Interviewer: The target is the cupin fold metalloprotein WbuC from Bacteroidales, with this sequence: MNIQTIDKELLVELHQKAVANERKRMNFDLRTSALDQSQRMLNALEPGTQVPVHRHMETAETTICIEGYLEVVLYAEASGQDETGGERKFVEVSRVTLCPREGKYGVQIPLGVWHSVDVKEPSTIFEAKDGAYVAQ

The starting nanobody, numbered sequentially along its chain, is: QLQLVESGGGLVQAGGSLRLSCTASGSMVLAGWFRQGPGKEREFVAYIIWIAGDAYYADSVKGRFTISRDNAKNTLYLQMNSLKSEDTAVYYCAAIGYGKDLDQVWGKGTRVTVSS

Predicted structure:
């Protein structure tokens, strides 16, 4: 098992790949195996990346911003499926700035909280969640 | 399924106060208040992350309304101060409980009328 460093060279490489990617992002898996009991990854994010409003159903998520500037956008669900029978509607309720230059390093989002990201500058984040990844 | 029962609505003069309550049949992950005024769409008022206690408010109520919870009673509150006629609405409690779906559940609502 090799020592894996996380340094500027790695981040530059990830961002080069992210710029070339249609989704304008690139992950780097830090798990030791697919059955790892913690999910850990780096994400290189470029302005223009599209992250839909989503939530995590089983675990909290910790996000640490290593470099750059992004906002994590929090939402309230304004209409449920039972009410309208249609698509869920979301209202933005808050933004959490992640910008290491300003001393704003990270956020922990509890399960069930709807959120997205708005990437202002090329950014690299570390994300961690409990439990092994289960593909479906 | 989590069940929610609101209470505390009524008629109040502008400038007055009301306290709404919402009692849940079980533990909550997120809980909040929405409202629907005459001829308007349902709008966000406030929510609270249950365990952490972090609260979030719509700009229109910030500084006038306070959301809070009593964990021992599975009860959510909305303290409404400095009420205005535009606060007239049916107020709905909404919450996400623990479970497979984490679907948001709604109460039936409680009517608040603010008279001038």
């Amino acid at each position: 098992m090799n020592i894996q460093t996380i340094d500027k060279e790695l981040l530059v490489e990830l961002h080069q790949k992210a710029v070339a990617n249609e989704r304008k992002r690139m992950n780097f898996d830090l798990r030791t195996s697919a059955l790892d009991q913690s999910q850990r990854m780096l994400n290189a994010l470029e302005p223009g990346t599209q992250v839909p409003v989503h939530r995590h159903m089983e675990t909290a998520e910790t996000t640490i911003c290593i470099e750059g500037y992004l906002e994590v956008v929090l939402y309230a669900e304004a209409s449920g499926q039972d009410e309208t029978g249609g698509e869920r509607k979301f209202v933005e309720v808050s933004r959490v700035t992640l910008c290491p230059r300003e001393g704003k390093y990270g956020v922990q989002i509890p399960l069930g909280v709807w959120h997205s990201v708005d990437v202002k500058e090329p950014s690299t984040i570390f994300e961690a969640k409990d439990g092994a990844y289960v593909a479906q | 399924q989590l069940q929610l029962v609101e209470s505390g609505g009524g008629l109040v003069q502008a400038g007055g106060s009301l306290r709404l309550s919402c009692t849940a049949s079980g533990s909550m992950v997120l809980a909040g208040w929405f409202r629907q005024g005459p001829g308007k769409e349902r709008e966000f008022v406030a929510y609270i992350i249950w365990i952490a206690g972090d609260a979030y408010y719509a700009d229109s109520v910030k500084g006038r309304f306070t959301i809070s919870r009593d964990n021992a009673k599975n009860t959510l509150y909305l303290q409404m101060n400095s009420l205005k006629s535009e606060d007239t609405a049916v107020y709905y409690c909404a919450a996400i409980g623990y479970g497979k779906d984490l679907d948001q559940v709604w109460g039936k609502g409680t009517r608040v009328t603010v008279s001038s």

Designer: All structures and binding outcomes here are computed predictions, not measurements.

Interviewer: The first round is K100->Q. Binder K100 only grazes target M57. Does the mutation leave binding unchanged?

Designer: No, predicted binding drops sharply, with no reliable bound pose. So slight a contact doesn't explain that, though the positive charge may matter. K100 stays.

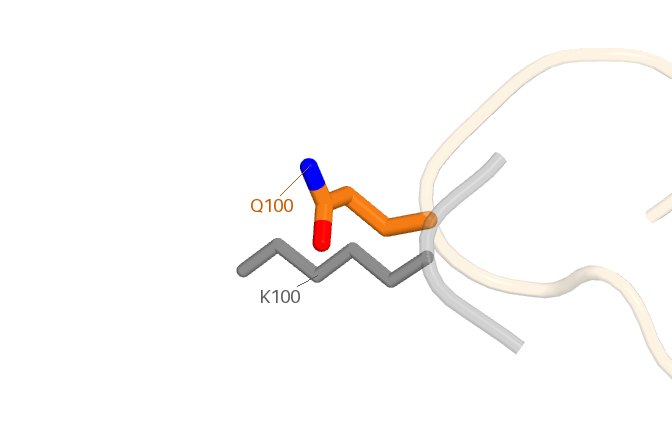
K100->Q overlaid on the earlier pose, with the old side chain gray and the new orange; target residues, blue in other close-ups, are too distant to appear. Dashes in these pictures mark polar contacts in a single prediction; the discussion ignores those that don't recur across predictions.

Interviewer: Binder L102 rests against target M57 and L111, and its backbone hydrogen-bonds to target R55. Would L102->S outcompete the starting design?

Designer: Yes, it is predicted to, and it becomes the best design so far. Serine keeps the backbone bond without the leucine's packing. Binder I96 now meets target M57, while binder R42 loses its salt bridge to target E83. A smaller side chain may let the loop settle better.

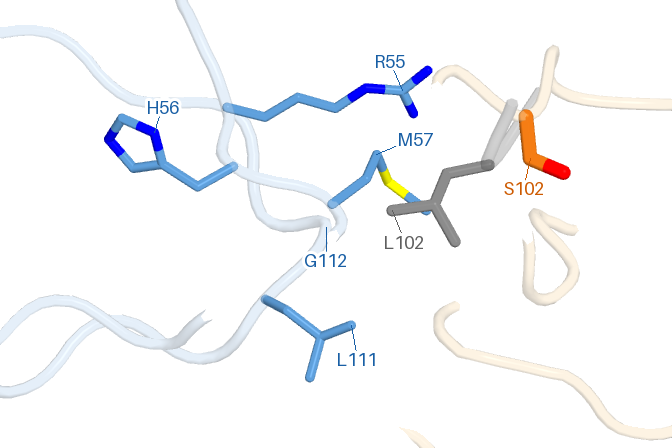
L102->S beside target R55, H56, M57, L111 and G112.

Interviewer: On that design, what is expected of L30->F? Binder L30 lies against target V113.

Designer: Binding is predicted to be greatly impaired, and no dependable pose emerges. The ring may be too bulky for this spot, so L30 remains.

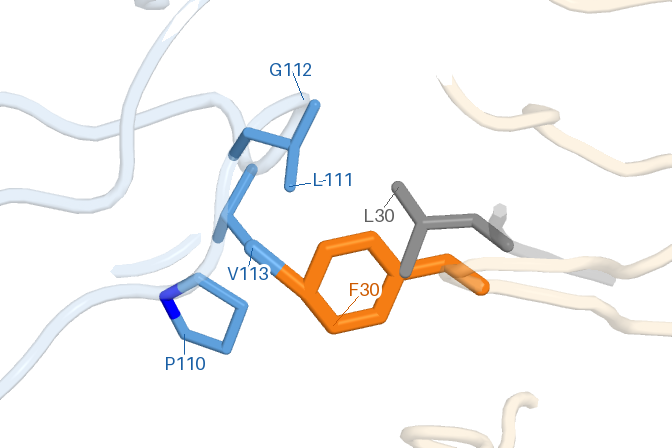
L30->F near target P110, L111, G112 and V113.

Interviewer: Binder G97 just brushes target M57. Does binding get worse or better with G97->L?

Designer: Worse, in the prediction. Leucine finds no lasting contact, and binder I96 loses target M57. The loop may need glycine's small size or flexibility, and G97 is kept.

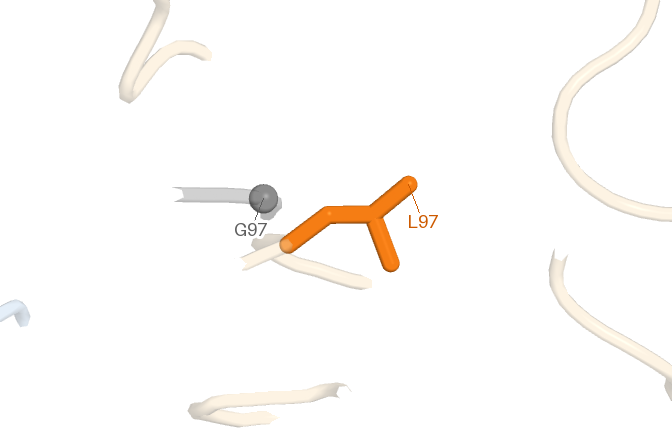
G97->L, with no target residue near enough to show.

Interviewer: Binder K100 now skims target E58. Is it fair to say K100->R outperforms the best design so far?

Designer: No, modelled binding is on par, so lysine stays. Arginine only brushes target M57 and E58. Since it is tolerated and glutamine is not, positive charge near acidic E58 may be what counts.

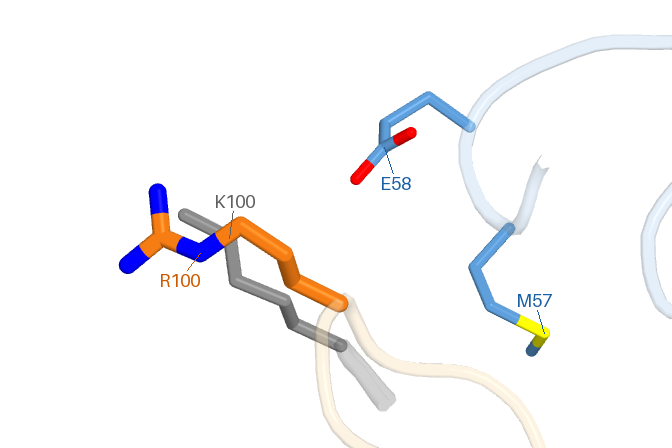
K100->R with target M57 and E58.

Interviewer: Binder D103 forms a salt bridge with target R88. Does D103->W leave binding unchanged?

Designer: No, predicted binding goes down, and D103 stays. Tryptophan has no stable partner. Binder F34 shifts from target E77 and A78 to S79 and G80, binder R42 bonds to the S79 backbone, and binder I96 leaves target M57. The new contacts apparently cannot replace the salt bridge.

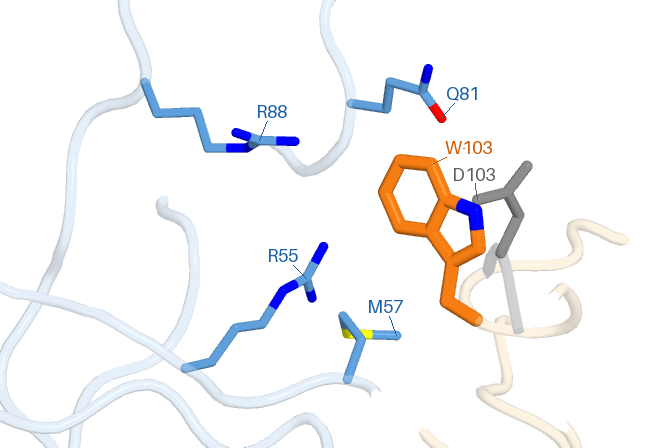
D103->W, with the old binder overlaid on the new pose, near target R55, M57, Q81 and R88.

Interviewer: Binder S102 holds target R55 through a backbone hydrogen bond. Would S102->I outcompete the best design so far?

Designer: No, it is expected to lose by a wide margin. Isoleucine keeps that bond and touches target M57, while binder I96 loses M57. Serine beats both leucine and isoleucine, suggesting that bulk here crowds the loop. S102 stays.

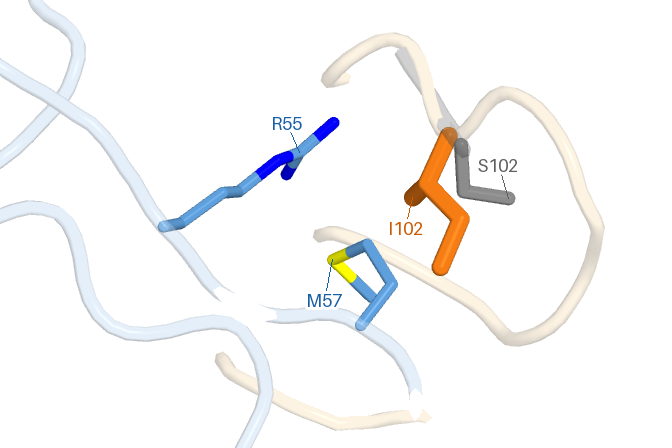
S102->I beside target R55 and M57.

Interviewer: What is the expected outcome of D103->N, at the binder's salt bridge to target R88?

Designer: Predicted binding is comparable, so aspartate is retained. Asparagine hydrogen-bonds to R88, so a neutral polar partner seems sufficient. Binder F34 loses target E77 and binder I96 loses target M57, which suggests that losing the I96 contact cannot alone explain earlier setbacks.

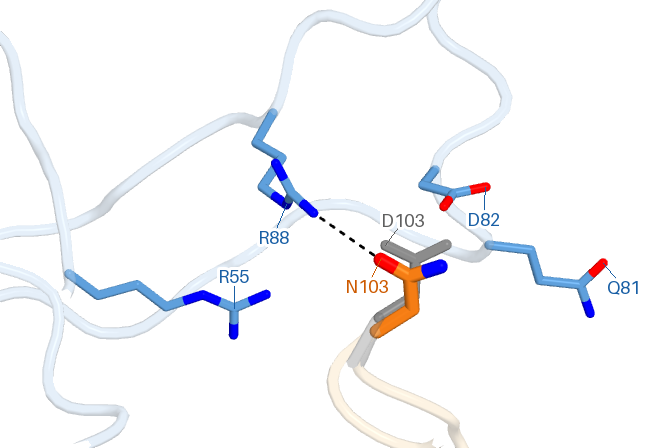
D103->N among target R55, Q81, D82 and R88.

Interviewer: Binder I96 sits against target M57. Is binding worse or better with I96->F?

Designer: Better, by prediction, and F96 joins S102 in the best design so far. Phenylalanine keeps M57 and also reaches target G112, though binder F34 loses target E77. Glycine leaves its backbone exposed, which probably suits a flat ring.

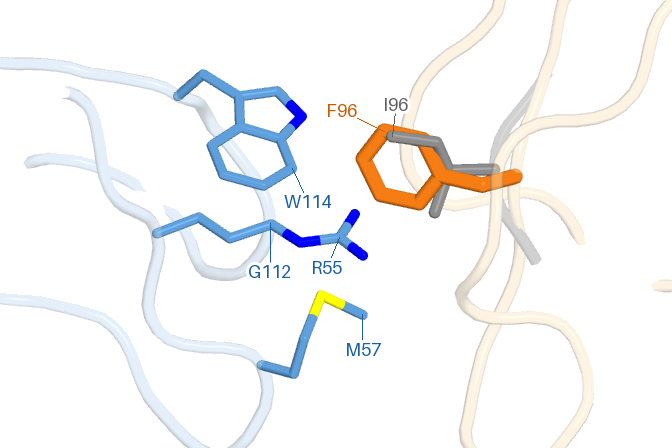
I96->F with target R55, M57, G112 and W114.

Interviewer: Binder G97 still has only a faint contact with target M57. Does G97->V outperform this design?

Designer: No, it is predicted to underperform badly, with no convincing pose. Both valine and leucine do harm, supporting the idea that this loop needs glycine, which stays.

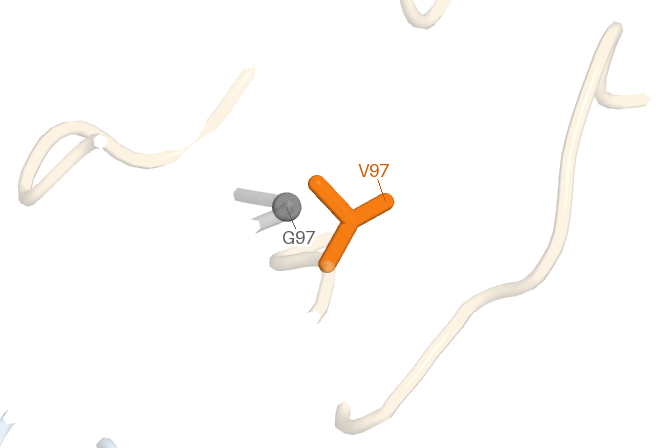
G97->V, with no target residue within drawing range.

Interviewer: Binder F96 covers target M57 and G112. Does F96->W leave binding unchanged?

Designer: No, computed binding falls steeply, and the binder cannot be placed reliably. The space that accepts one ring may be too tight for two fused rings. F96 stays.

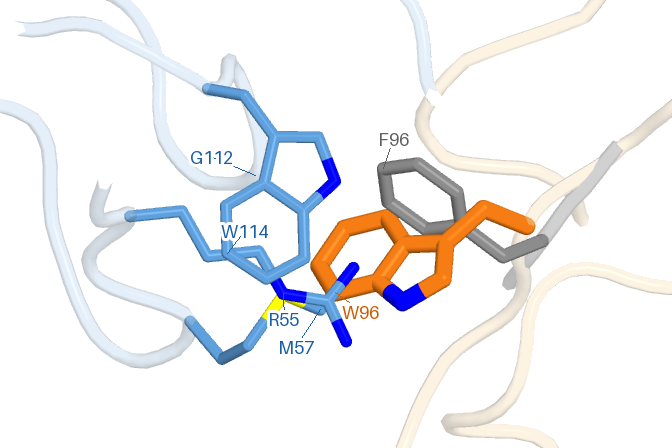
F96->W overlaid on the earlier pose, near target R55, M57, G112 and W114.

Interviewer: Would D103->K, replacing the binder's partner for target R88, outcompete the best design so far?

Designer: No, it is predicted to lose heavily, so D103 remains. Lysine makes no persistent contact. Binder F34 regains target E77, but binder W106 loses its bond to the target S79 backbone and its contact with Q81. Repulsion from R88 is a likely cause.

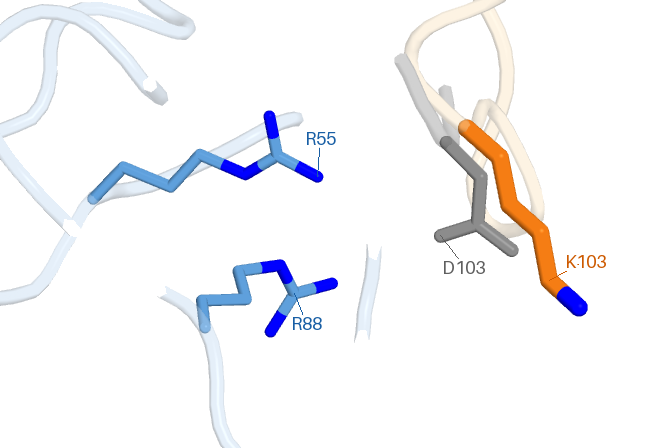
D103->K near target R55 and R88.

Interviewer: Binder Y56 lies on target L74 and S94. What is expected of Y56->R?

Designer: Much weaker predicted binding, without a trustworthy pose. These target strands probably suit a broad aromatic ring better than a flexible, charged chain. Y56 is kept.

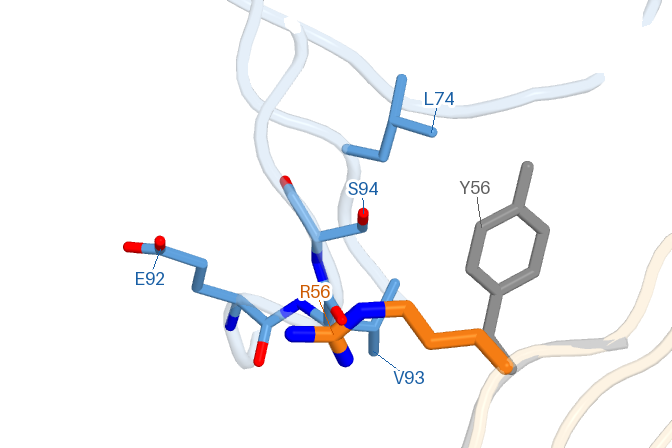
Y56->R overlaid on the earlier pose, beside target L74, E92, V93 and S94.

Interviewer: Back at the salt bridge between binder D103 and target R88, does D103->E make binding worse or better?

Designer: Most likely neither, according to the prediction. Glutamate preserves the bridge, and the flexible arginine presumably accommodates its extra length. Aspartate carries forward.

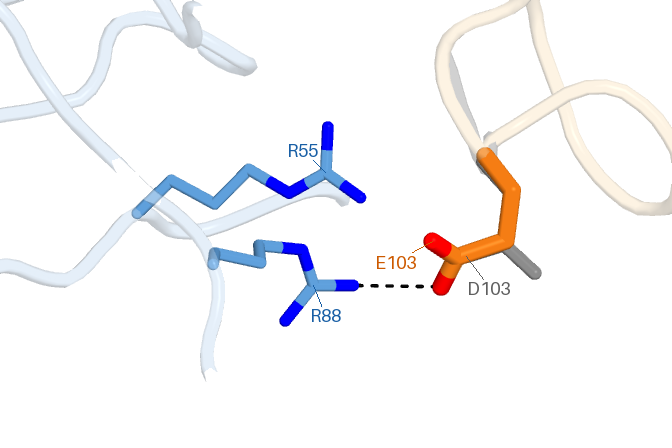
D103->E with target R55 and R88.

Interviewer: And does D103->R, changing that same partner of target R88, outperform the best design so far?

Designer: No, modelled binding is far poorer, with no credible pose. As with lysine, positive charge probably clashes with target R88 and nearby R55. D103 stays.

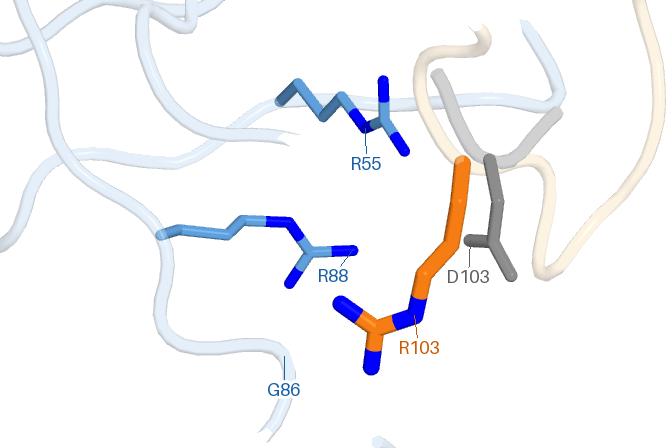
D103->R near target R55, G86 and R88.

Interviewer: Binder Q104 leans on target E77 and hydrogen-bonds to its backbone. Does Q104->M leave binding unchanged?

Designer: No, predicted binding drops greatly, and the pose is uncertain. Methionine is similar in size but cannot donate that hydrogen bond, which may explain the loss. Q104 remains.

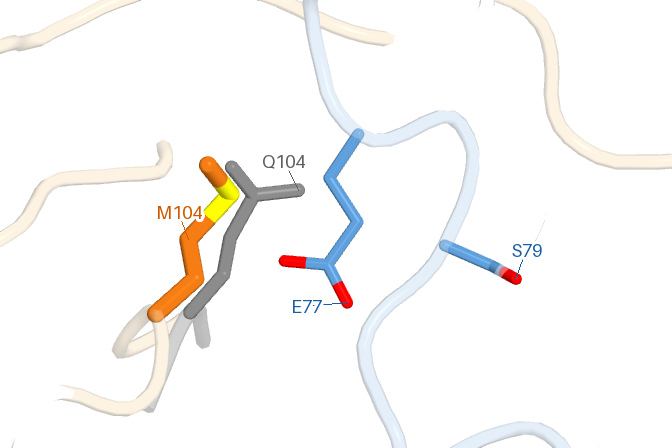
Q104->M beside target E77 and S79.

Interviewer: Would Q104->H, at the same contact with target E77, outcompete the best design so far?

Designer: No, it is expected to fall far behind, again without a reliable pose. Histidine can form hydrogen bonds, but perhaps lacks the reach and geometry of glutamine, which stays.

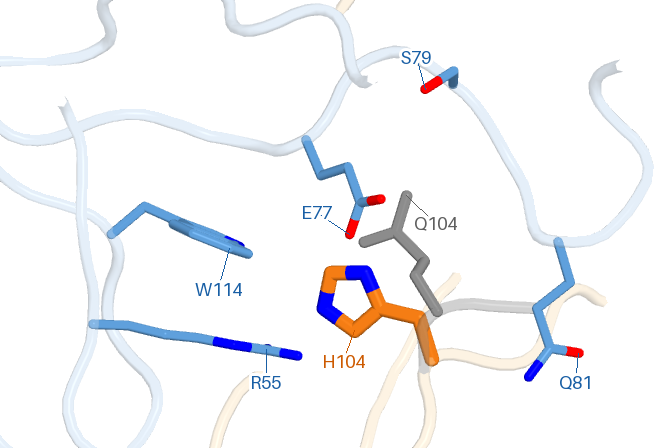
Q104->H among target R55, E77, S79, Q81 and W114.

Interviewer: Binder Y47 hydrogen-bonds to the backbone of target Y75 and touches target A76 and V93. What is the expected outcome of Y47->I?

Designer: Comparable predicted binding, so tyrosine stays. Isoleucine retains only the A76 contact. The contacts don't explain why so little changes, but the hydrogen bond appears dispensable.

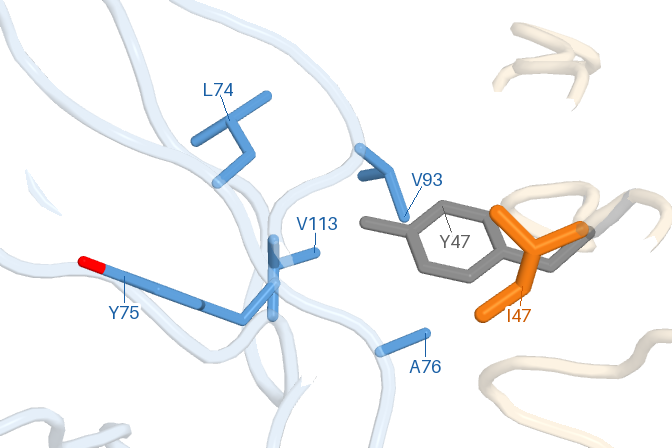
Y47->I with target L74, Y75, A76, V93 and V113.

Interviewer: Which design is best overall?

Designer: L102->S + I96->F. It is predicted to bind far better than the start, with moderate confidence in its interface. Its sequence is: QLQLVESGGGLVQAGGSLRLSCTASGSMVLAGWFRQGPGKEREFVAYIIWIAGDAYYADSVKGRFTISRDNAKNTLYLQMNSLKSEDTAVYYCAAFGYGKDSDQVWGKGTRVTVSS

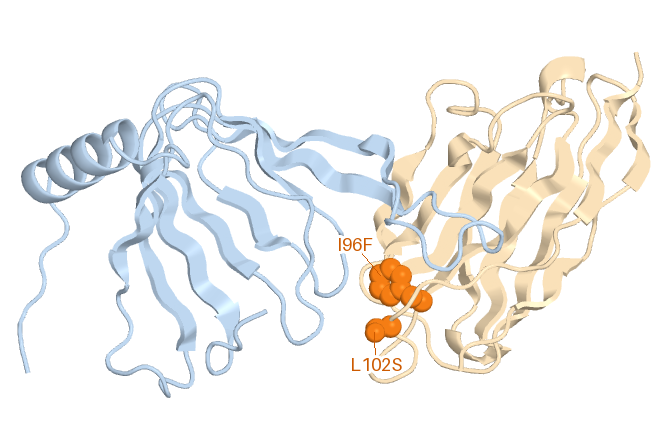
The final complex, with the target pale blue, the binder pale orange, and the side chains from L102->S + I96->F as orange spheres.

Interviewer: What does this target want from a binder?

Designer: Around target M57, the predictions favor a closely fitted binder loop: phenylalanine at 96, glycine at 97, a positive residue at 100 and a small serine at 102. They also favor an acid or asparagine at 103 facing target R88, and glutamine at 104 for the target E77 backbone.

Hydrophobic and aromatic side chains supply the rest of the modelled interface. Binder L30 and I49 cover the target loop around P110 and V113. Binder F44, Y47 and Y56 lie on the target strands, with isoleucine tolerated at 47, while binder F34 and W106 meet the target loop from A78 to Q81. The roles of F34, F44, I49 and W106 rest on contacts alone.

The predictions argue against extra bulk at binder positions 30, 97 and 102, tryptophan at 96 or 103, positive charge at 56 or 103, and giving up the charge at 100 or the glutamine at 104.